Engineer: The site on NifZ, a nitrogen fixation protein from Arthrobacter, mixes small nonpolar side chains on strands with basic residues and a loop carrying an aspartate and a tyrosine. How does a helical minibinder cover the greasy parts while accommodating the charges?

The target sequence is: MPLKAKDRVIAHSDIKNQGKTIVKRGDRGVVVSANGSWGKSYVVAFVPSEAADGYPVLVEAVAEDQITPG

The starting binder is: NLSLEEGEEDALDRILEFMVEVFEQIGEELFRRRGYSPEEVERLLIRFVRELRDMLKARARNEAQREIVERLARDLIRRVRQMIAYYRANQ

In silico complex, binder last:
Amino acid sequence: MPLKAKDRVIAHSDIKNQGKTIVKRGDRGVVVSANGSWGKSYVVAFVPSEAADGYPVLVEAVAEDQITPG
Amino acid sequence: NLSLEEGEEDALDRILEFMVEVFEQIGEELFRRRGYSPEEVERLLIRFVRELRDMLKARARNEAQREIVERLARDLIRRVRQMIAYYRANQ
Repeated sequence: MPLKAKDRVIAHSDIKNQGKTIVKRGDRGVVVSANGSWGKSYVVAFVPSEAADGYPVLVEAVAEDQITPG
Repeated sequence: NLSLEEGEEDALDRILEFMVEVFEQIGEELFRRRGYSPEEVERLLIRFVRELRDMLKARARNEAQREIVERLARDLIRRVRQMIAYYRANQ
């Protein structure tokens, strides 16, 4: 199911940056950019569940199978 | 940059509205699901806008692009404050 900008999503799995988990499975986010061509890649703004102050994190190059509609 | 051409103003308006929708979804998550007060959401979102502003300014190729980024950030902060006023009214 194609995702588009402004869609609400949920992290389907943990997302890591340089080996460190920055988004946990189940964290909610919103799609900021959707390149809907063959190598689907999304920019997603998540509200991480483990952030002490709820500060949003912008994650680039999110794969389609890392997120699900929510 | 005193004003933009009409076509450029329309594009900036579309970018602003897009970002407002994104920020509204983030704000609703913070306010409704995470239970932050309107004041806490305002502080977090304005900080996030300022970090995005600085990141985009660092990538700007000229002063005109930096001025456009500054304008978008100001407009977005204004829209965030409007959103917060709505949260206060519906607390």

Analyst: Every structure and binding outcome here comes from a model, and none is measured. Initially, binder helix 1 runs across target Lys6, Val30, Val32 and Arg28. The following binder loop and helix 2 meet the target loop from Pro48 to Pro56.

Engineer: What does Ile26Leu do in helix 1?

Analyst: Predicted affinity is higher, so the mutation is kept. Isoleucine rests on target Val30 and Pro56, whereas leucine reaches Ala45. Binder Phe48 also gains Ala45 and Leu58, and binder Met55 gains Leu58. Moving the branch farther from the backbone may let both helices settle onto the strands.

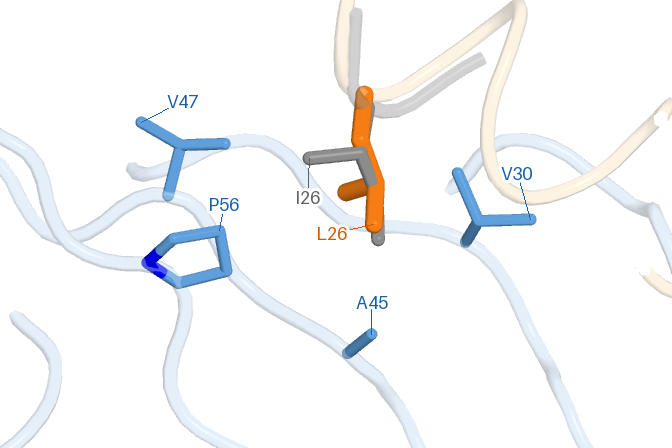
Ile26Leu beside target Val30, Ala45, Val47 and Pro56, with the old side chain gray, the new one orange and target residues blue. Only one of the repeated predictions is pictured each time, with dashes for its possible hydrogen bonds; only those that persist from model to model count as bonds in the text.

Engineer: And Arg33Lys, in the binder's loop?

Analyst: That candidate ranks far worse. Arginine lies against target Arg28, close to its positive charge and that of Arg8. Lysine keeps the charge, yet no reliable pose emerges, so arginine's shape or hydrogen bonding may matter.

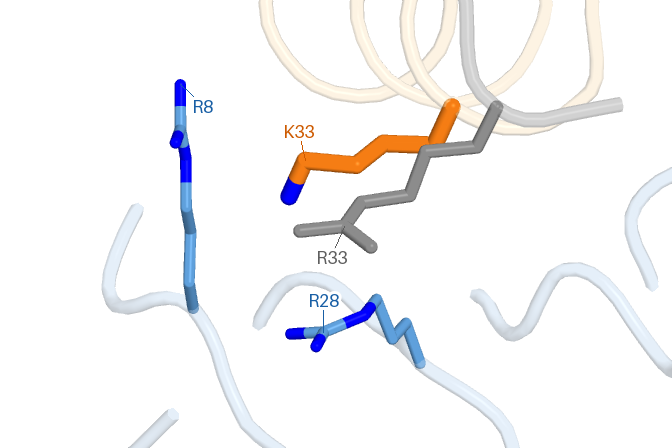
Arg33Lys with target Arg8 and Arg28.

Engineer: How does Glu29Asn fare in helix 1?

Analyst: The predicted effect is strongly negative. Glutamate sits against target Arg28 and Val47, while the asparagine variant cannot be placed with confidence. A shorter, neutral side chain plausibly serves this basic region poorly.

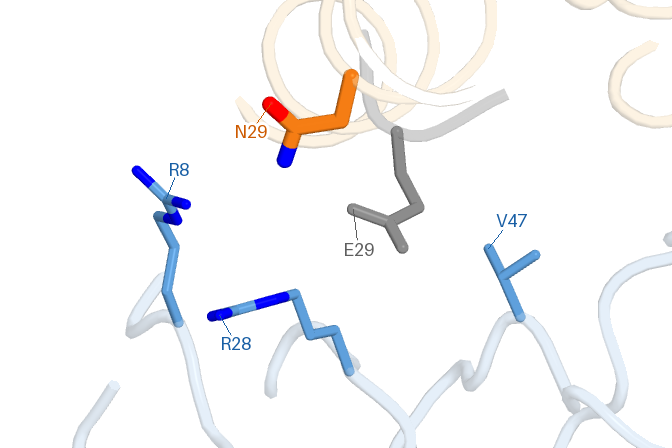
Glu29Asn, laid onto the earlier design's pose, with target Arg8, Arg28 and Val47.

Engineer: What about Leu52Phe in helix 2?

Analyst: Predicted binding is greatly reduced. Leucine touches target Leu58, and with phenylalanine the binder's position becomes uncertain. The ring may be too bulky here.

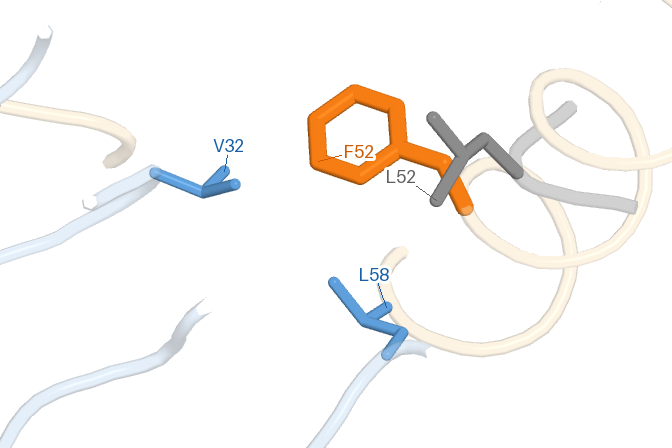
Leu52Phe with target Val32 and Leu58.

Engineer: Suppose the loop takes Arg33Asp.

Analyst: Predicted affinity is much lower. An acid might seem a natural partner for target Arg8 and Arg28, but no dependable complex results. Since lysine also fares badly, charge alone does not explain this position.

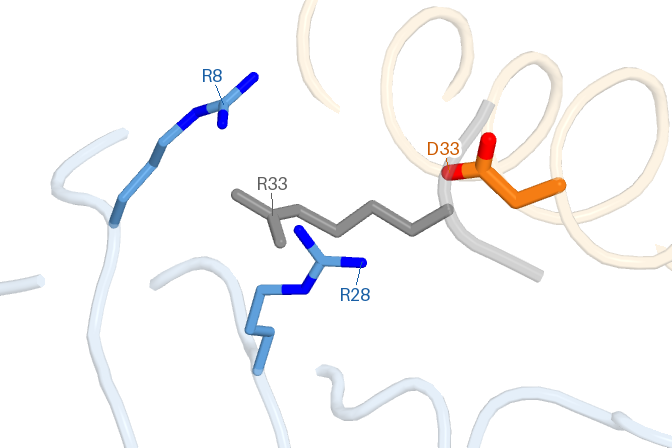
Arg33Asp with target Arg8 and Arg28.

Engineer: What happens with Tyr36Val, in the same loop?

Analyst: The modelled interface improves, and this becomes the best design so far. Tyrosine lies against target Asp53 and Gly54 and hydrogen bonds to their backbone; valine makes no lasting contact. Binder Arg34 also loses its backbone bond to Pro48.

In exchange, binder Met19 reaches target Val32, Leu26 meets Val30, and Glu29 forms a salt bridge with Arg8. Binder Arg33 leaves Arg28 and now bonds to the backbone of Pro48 and Ala51. Removing the ring apparently permits a better overall fit.

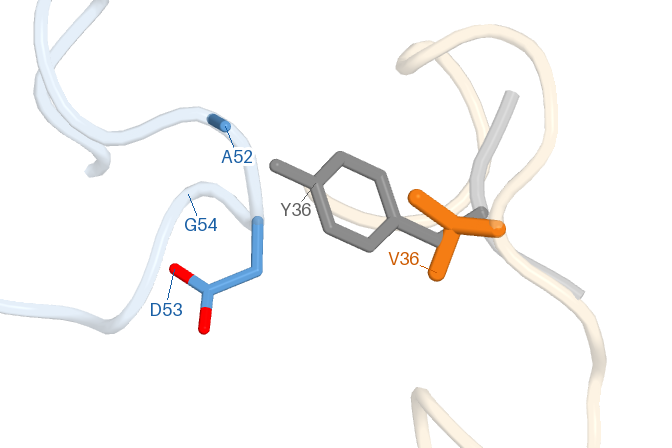
Tyr36Val with target Ala52, Asp53 and Gly54.

Engineer: How does Arg33Leu do together with Arg59Gln in helix 2?

Analyst: The pair ranks worse. Leucine touches target Val47 but cannot make arginine's side-chain hydrogen bonds to the loop backbone. Glutamine gives up Arg59's salt bridge with target Glu60. Either loss could be responsible.

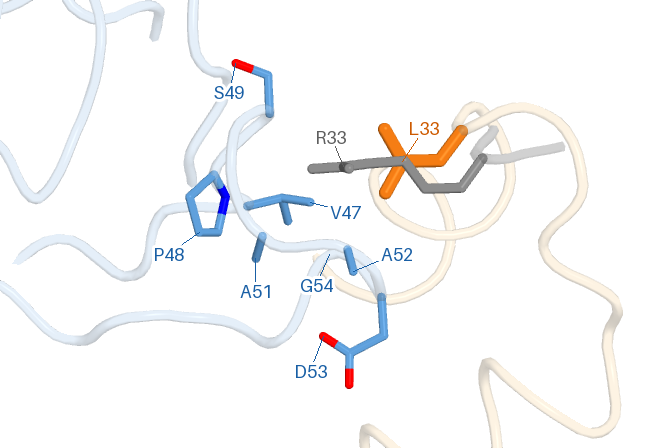
Arg33Leu with the target's Val47, Pro48, Ala51 and neighboring loop residues.

Engineer: And Leu44Lys with Met55Ala, both in helix 2?

Analyst: Predicted binding is reduced. Lysine retains leucine's contacts with target Asp53 and Tyr55 and adds a backbone hydrogen bond to Gly54. Alanine loses methionine's reach to Leu58, and binder Met19 and Leu30 lose their target contacts too. Lost packing may outweigh the new bond, though the two mutations cannot be separated.

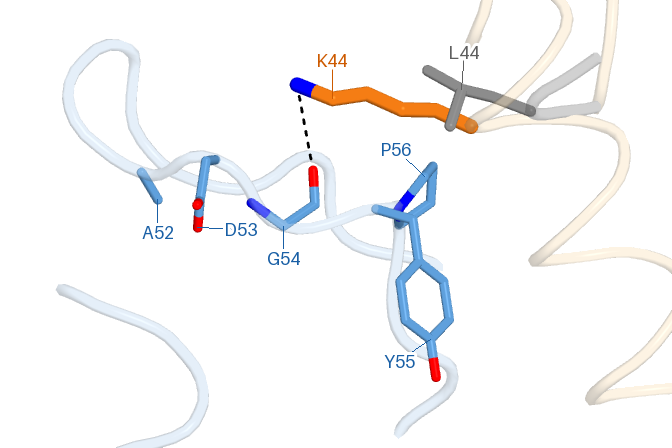
Leu44Lys with target Asp53, Gly54 and Tyr55.

Engineer: What is the result of Glu40Tyr, early in helix 2?

Analyst: The modelled interface deteriorates sharply. Glutamate sits near target Asp53, so removing its charge looks sensible, yet the tyrosine variant has no convincing pose. The contacts do not explain this.

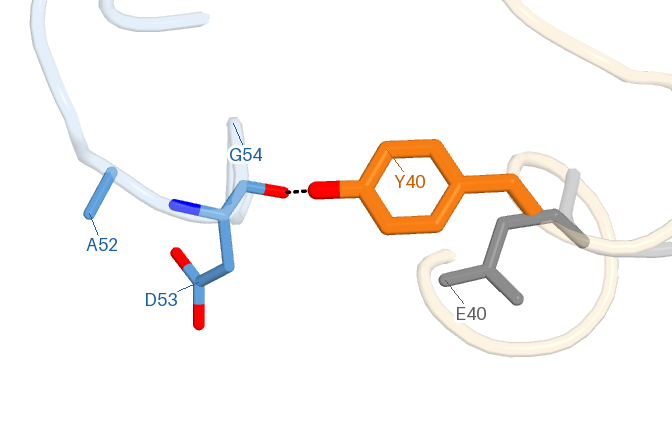
Glu40Tyr with target Ala52, Asp53 and Gly54.

Engineer: Take Phe18Gln and Phe48Met, one in each helix.

Analyst: Predicted binding is essentially unchanged, and neither is carried forward. Phe18 covers target Ala5, Lys6 and Val32, while glutamine only grazes Ala5. Methionine keeps Phe48's contacts with Ala45, Pro56 and Leu58, losing Tyr55 but adding Val57. A long, flexible side chain may stand in for that ring, although opposing effects could be cancelling.

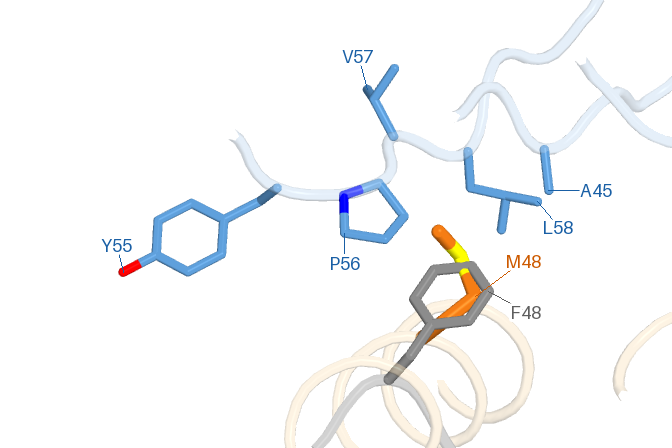
Phe48Met with target Ala45, Tyr55, Pro56, Val57 and Leu58.

Engineer: What about Phe48Val alone?

Analyst: Predicted affinity is lower. Of phenylalanine's partners, valine retains only target Pro56, and binder Leu26 slips off Val30. Compared with methionine, valine seems too short to span this nonpolar patch.

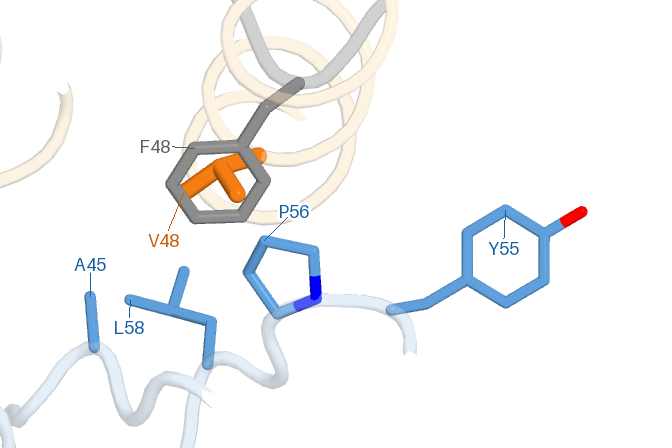
Phe48Val with target Ala45, Tyr55, Pro56 and Leu58.

Engineer: How does Leu52Ile compare?

Analyst: It ranks worse than the best design so far. Isoleucine only brushes target Leu58, which leucine packs against. Taken with phenylalanine, this suggests that the position needs leucine's shape as well as nonpolar character.

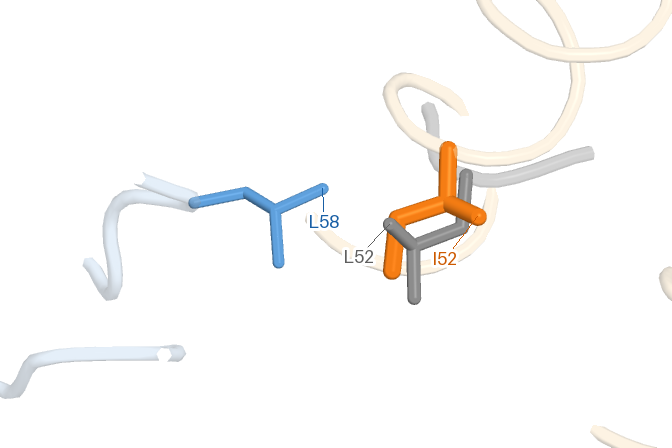
Leu52Ile with target Leu58.

Engineer: And Met19Glu in helix 1?

Analyst: The predicted effect is about neutral, so methionine stays. Glutamate trades packing on target Val32 for a salt bridge with Lys6, while binder Phe18 loses Ala5 and Lys6, and binder Leu52 loses Leu58. The gain and losses may roughly balance.

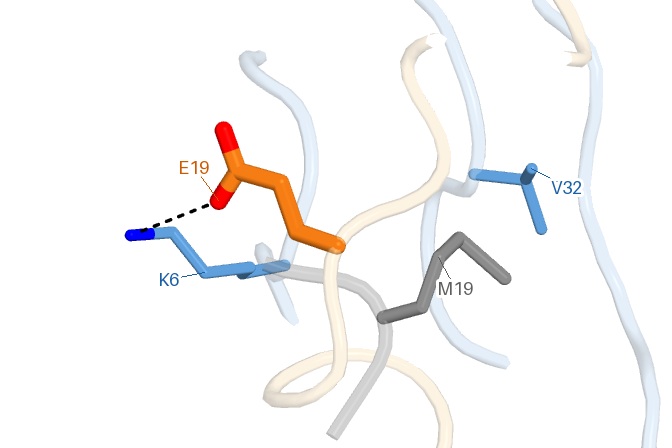
Met19Glu with target Lys6 and Val32.

Engineer: What does Leu30Phe do, late in helix 1?

Analyst: Predicted binding is severely reduced. Leucine lies against target Gly54, and phenylalanine leaves the binding arrangement unresolved. Glycine has no side chain, so the binder meets backbone there, perhaps with little room for a ring.

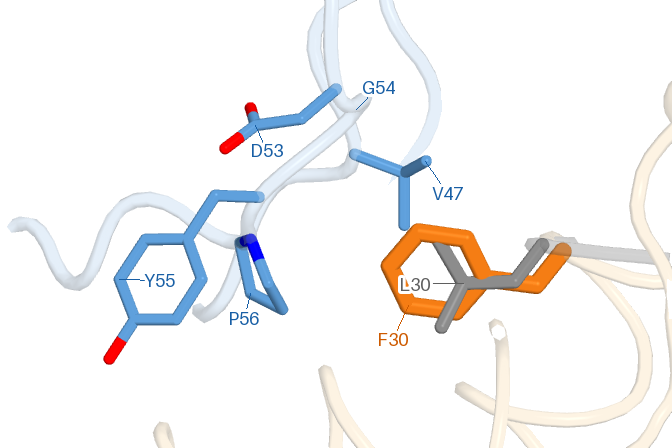
Leu30Phe with target Val47, Gly54 and Pro56.

Engineer: How about Leu44Arg by itself?

Analyst: The predicted effect is negative. Arginine keeps contact with target Asp53 and Tyr55 and adds hydrogen bonds to the backbone of Asp53 and Gly54. However, binder Met19 loses Val32, Gln25 loses its packing on Arg8, and Leu30 loses Gly54. As with lysine, a long cation may engage the loop at the expense of helix 1.

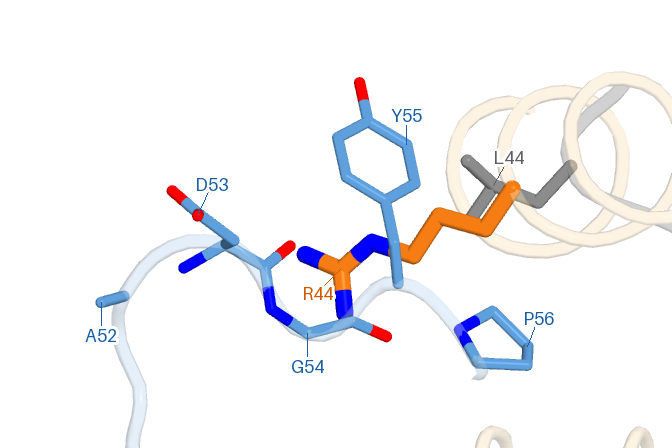
Leu44Arg with target Asp53, Gly54 and Tyr55.

Engineer: And Glu40Lys combined with Phe48Met?

Analyst: This candidate ranks much worse. Lysine could in principle attract target Asp53, and methionine could cover the patch around Ala45, but no trustworthy pose appears. The earlier results with Phe48Met and Glu40Tyr cast suspicion on position 40, without isolating it.

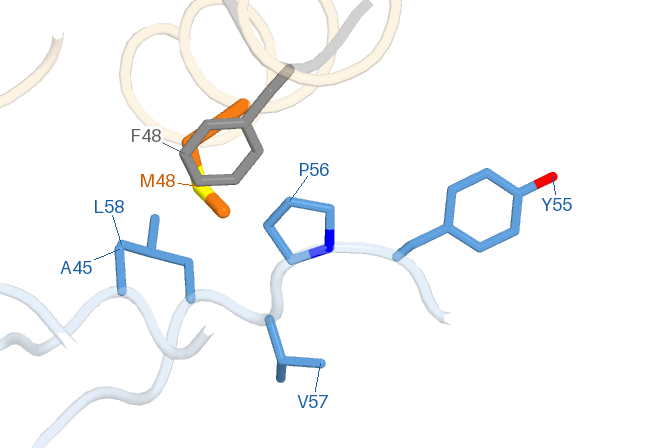
Phe48Met with target Ala45, Tyr55, Pro56, Val57 and Leu58.

Engineer: What comes of Leu12Val with Phe18Thr, both in helix 1?

Analyst: Predicted affinity is much higher, and both are kept. Neither residue at position 12 steadily touches the target. Threonine only skims target Ala5, giving up phenylalanine's packing on Lys6 and Val32. Binder Glu21 loses its salt bridge with Lys6, and Glu40 is no longer near Asp53. These contacts do not readily explain so large a gain, and neither mutation can be credited alone.

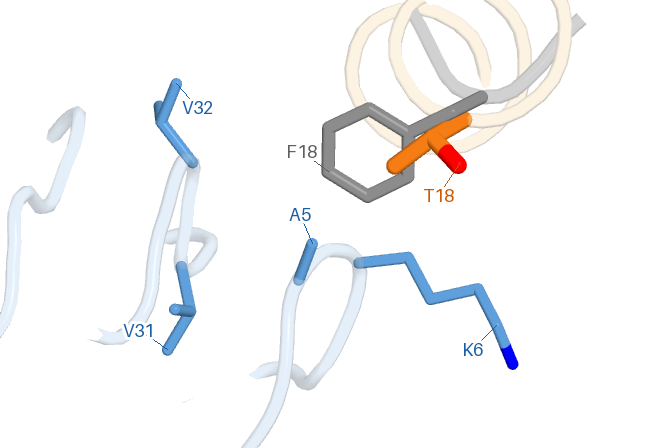
Phe18Thr with target Ala5, Lys6, Val31 and Val32.

Engineer: Which design is best overall?

Analyst: The one carrying Leu12Val, Phe18Thr, Ile26Leu and Tyr36Val. It ranks far better than the start, and its interface is predicted with confidence.

Its sequence is: NLSLEEGEEDAVDRILETMVEVFEQLGEELFRRRGVSPEEVERLLIRFVRELRDMLKARARNEAQREIVERLARDLIRRVRQMIAYYRANQ

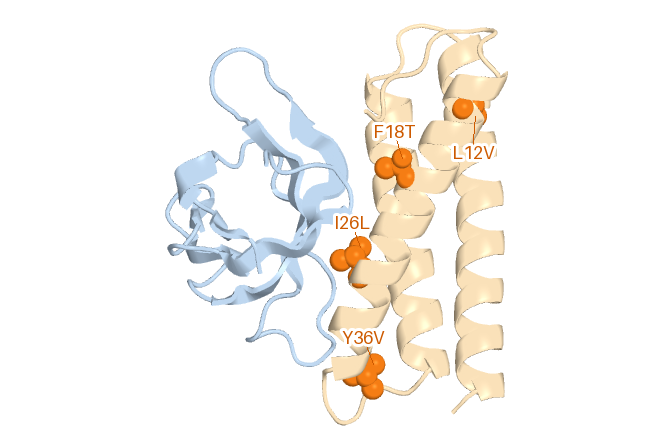
The final complex, with the target pale blue, the binder pale orange and side chains differing from the start as orange spheres.

Engineer: So what does this target want from a binder?

Analyst: The predictions favor a closely fitted nonpolar center. Binder Met19, Val22 and Leu26 cover target Val32, Val30 and Ala45, while Leu30 meets Gly54. Position 48 needs enough reach to span Ala45, Pro56 and Leu58, as phenylalanine does. Leu52 and Met55 add to the packing on Leu58, and Leu44 rests on Tyr55.

Around that center, they favor binder Glu28 and Glu29 facing target Arg8, Arg33 bonding to the loop backbone, Glu51 bonding to Tyr55, and Arg59 paired with Glu60, though several of these are never varied alone. Valine is preferred to tyrosine at 36, and threonine at 18 does well alongside valine at 12.

The predictions argue against phenylalanine at 30 or 52, isoleucine at 26 or 52, valine at 48, long cations at 44, and the replacements tried for Glu29, Arg33 and Glu40. In these models, an added hydrogen bond or salt bridge brings no benefit when packing elsewhere is lost.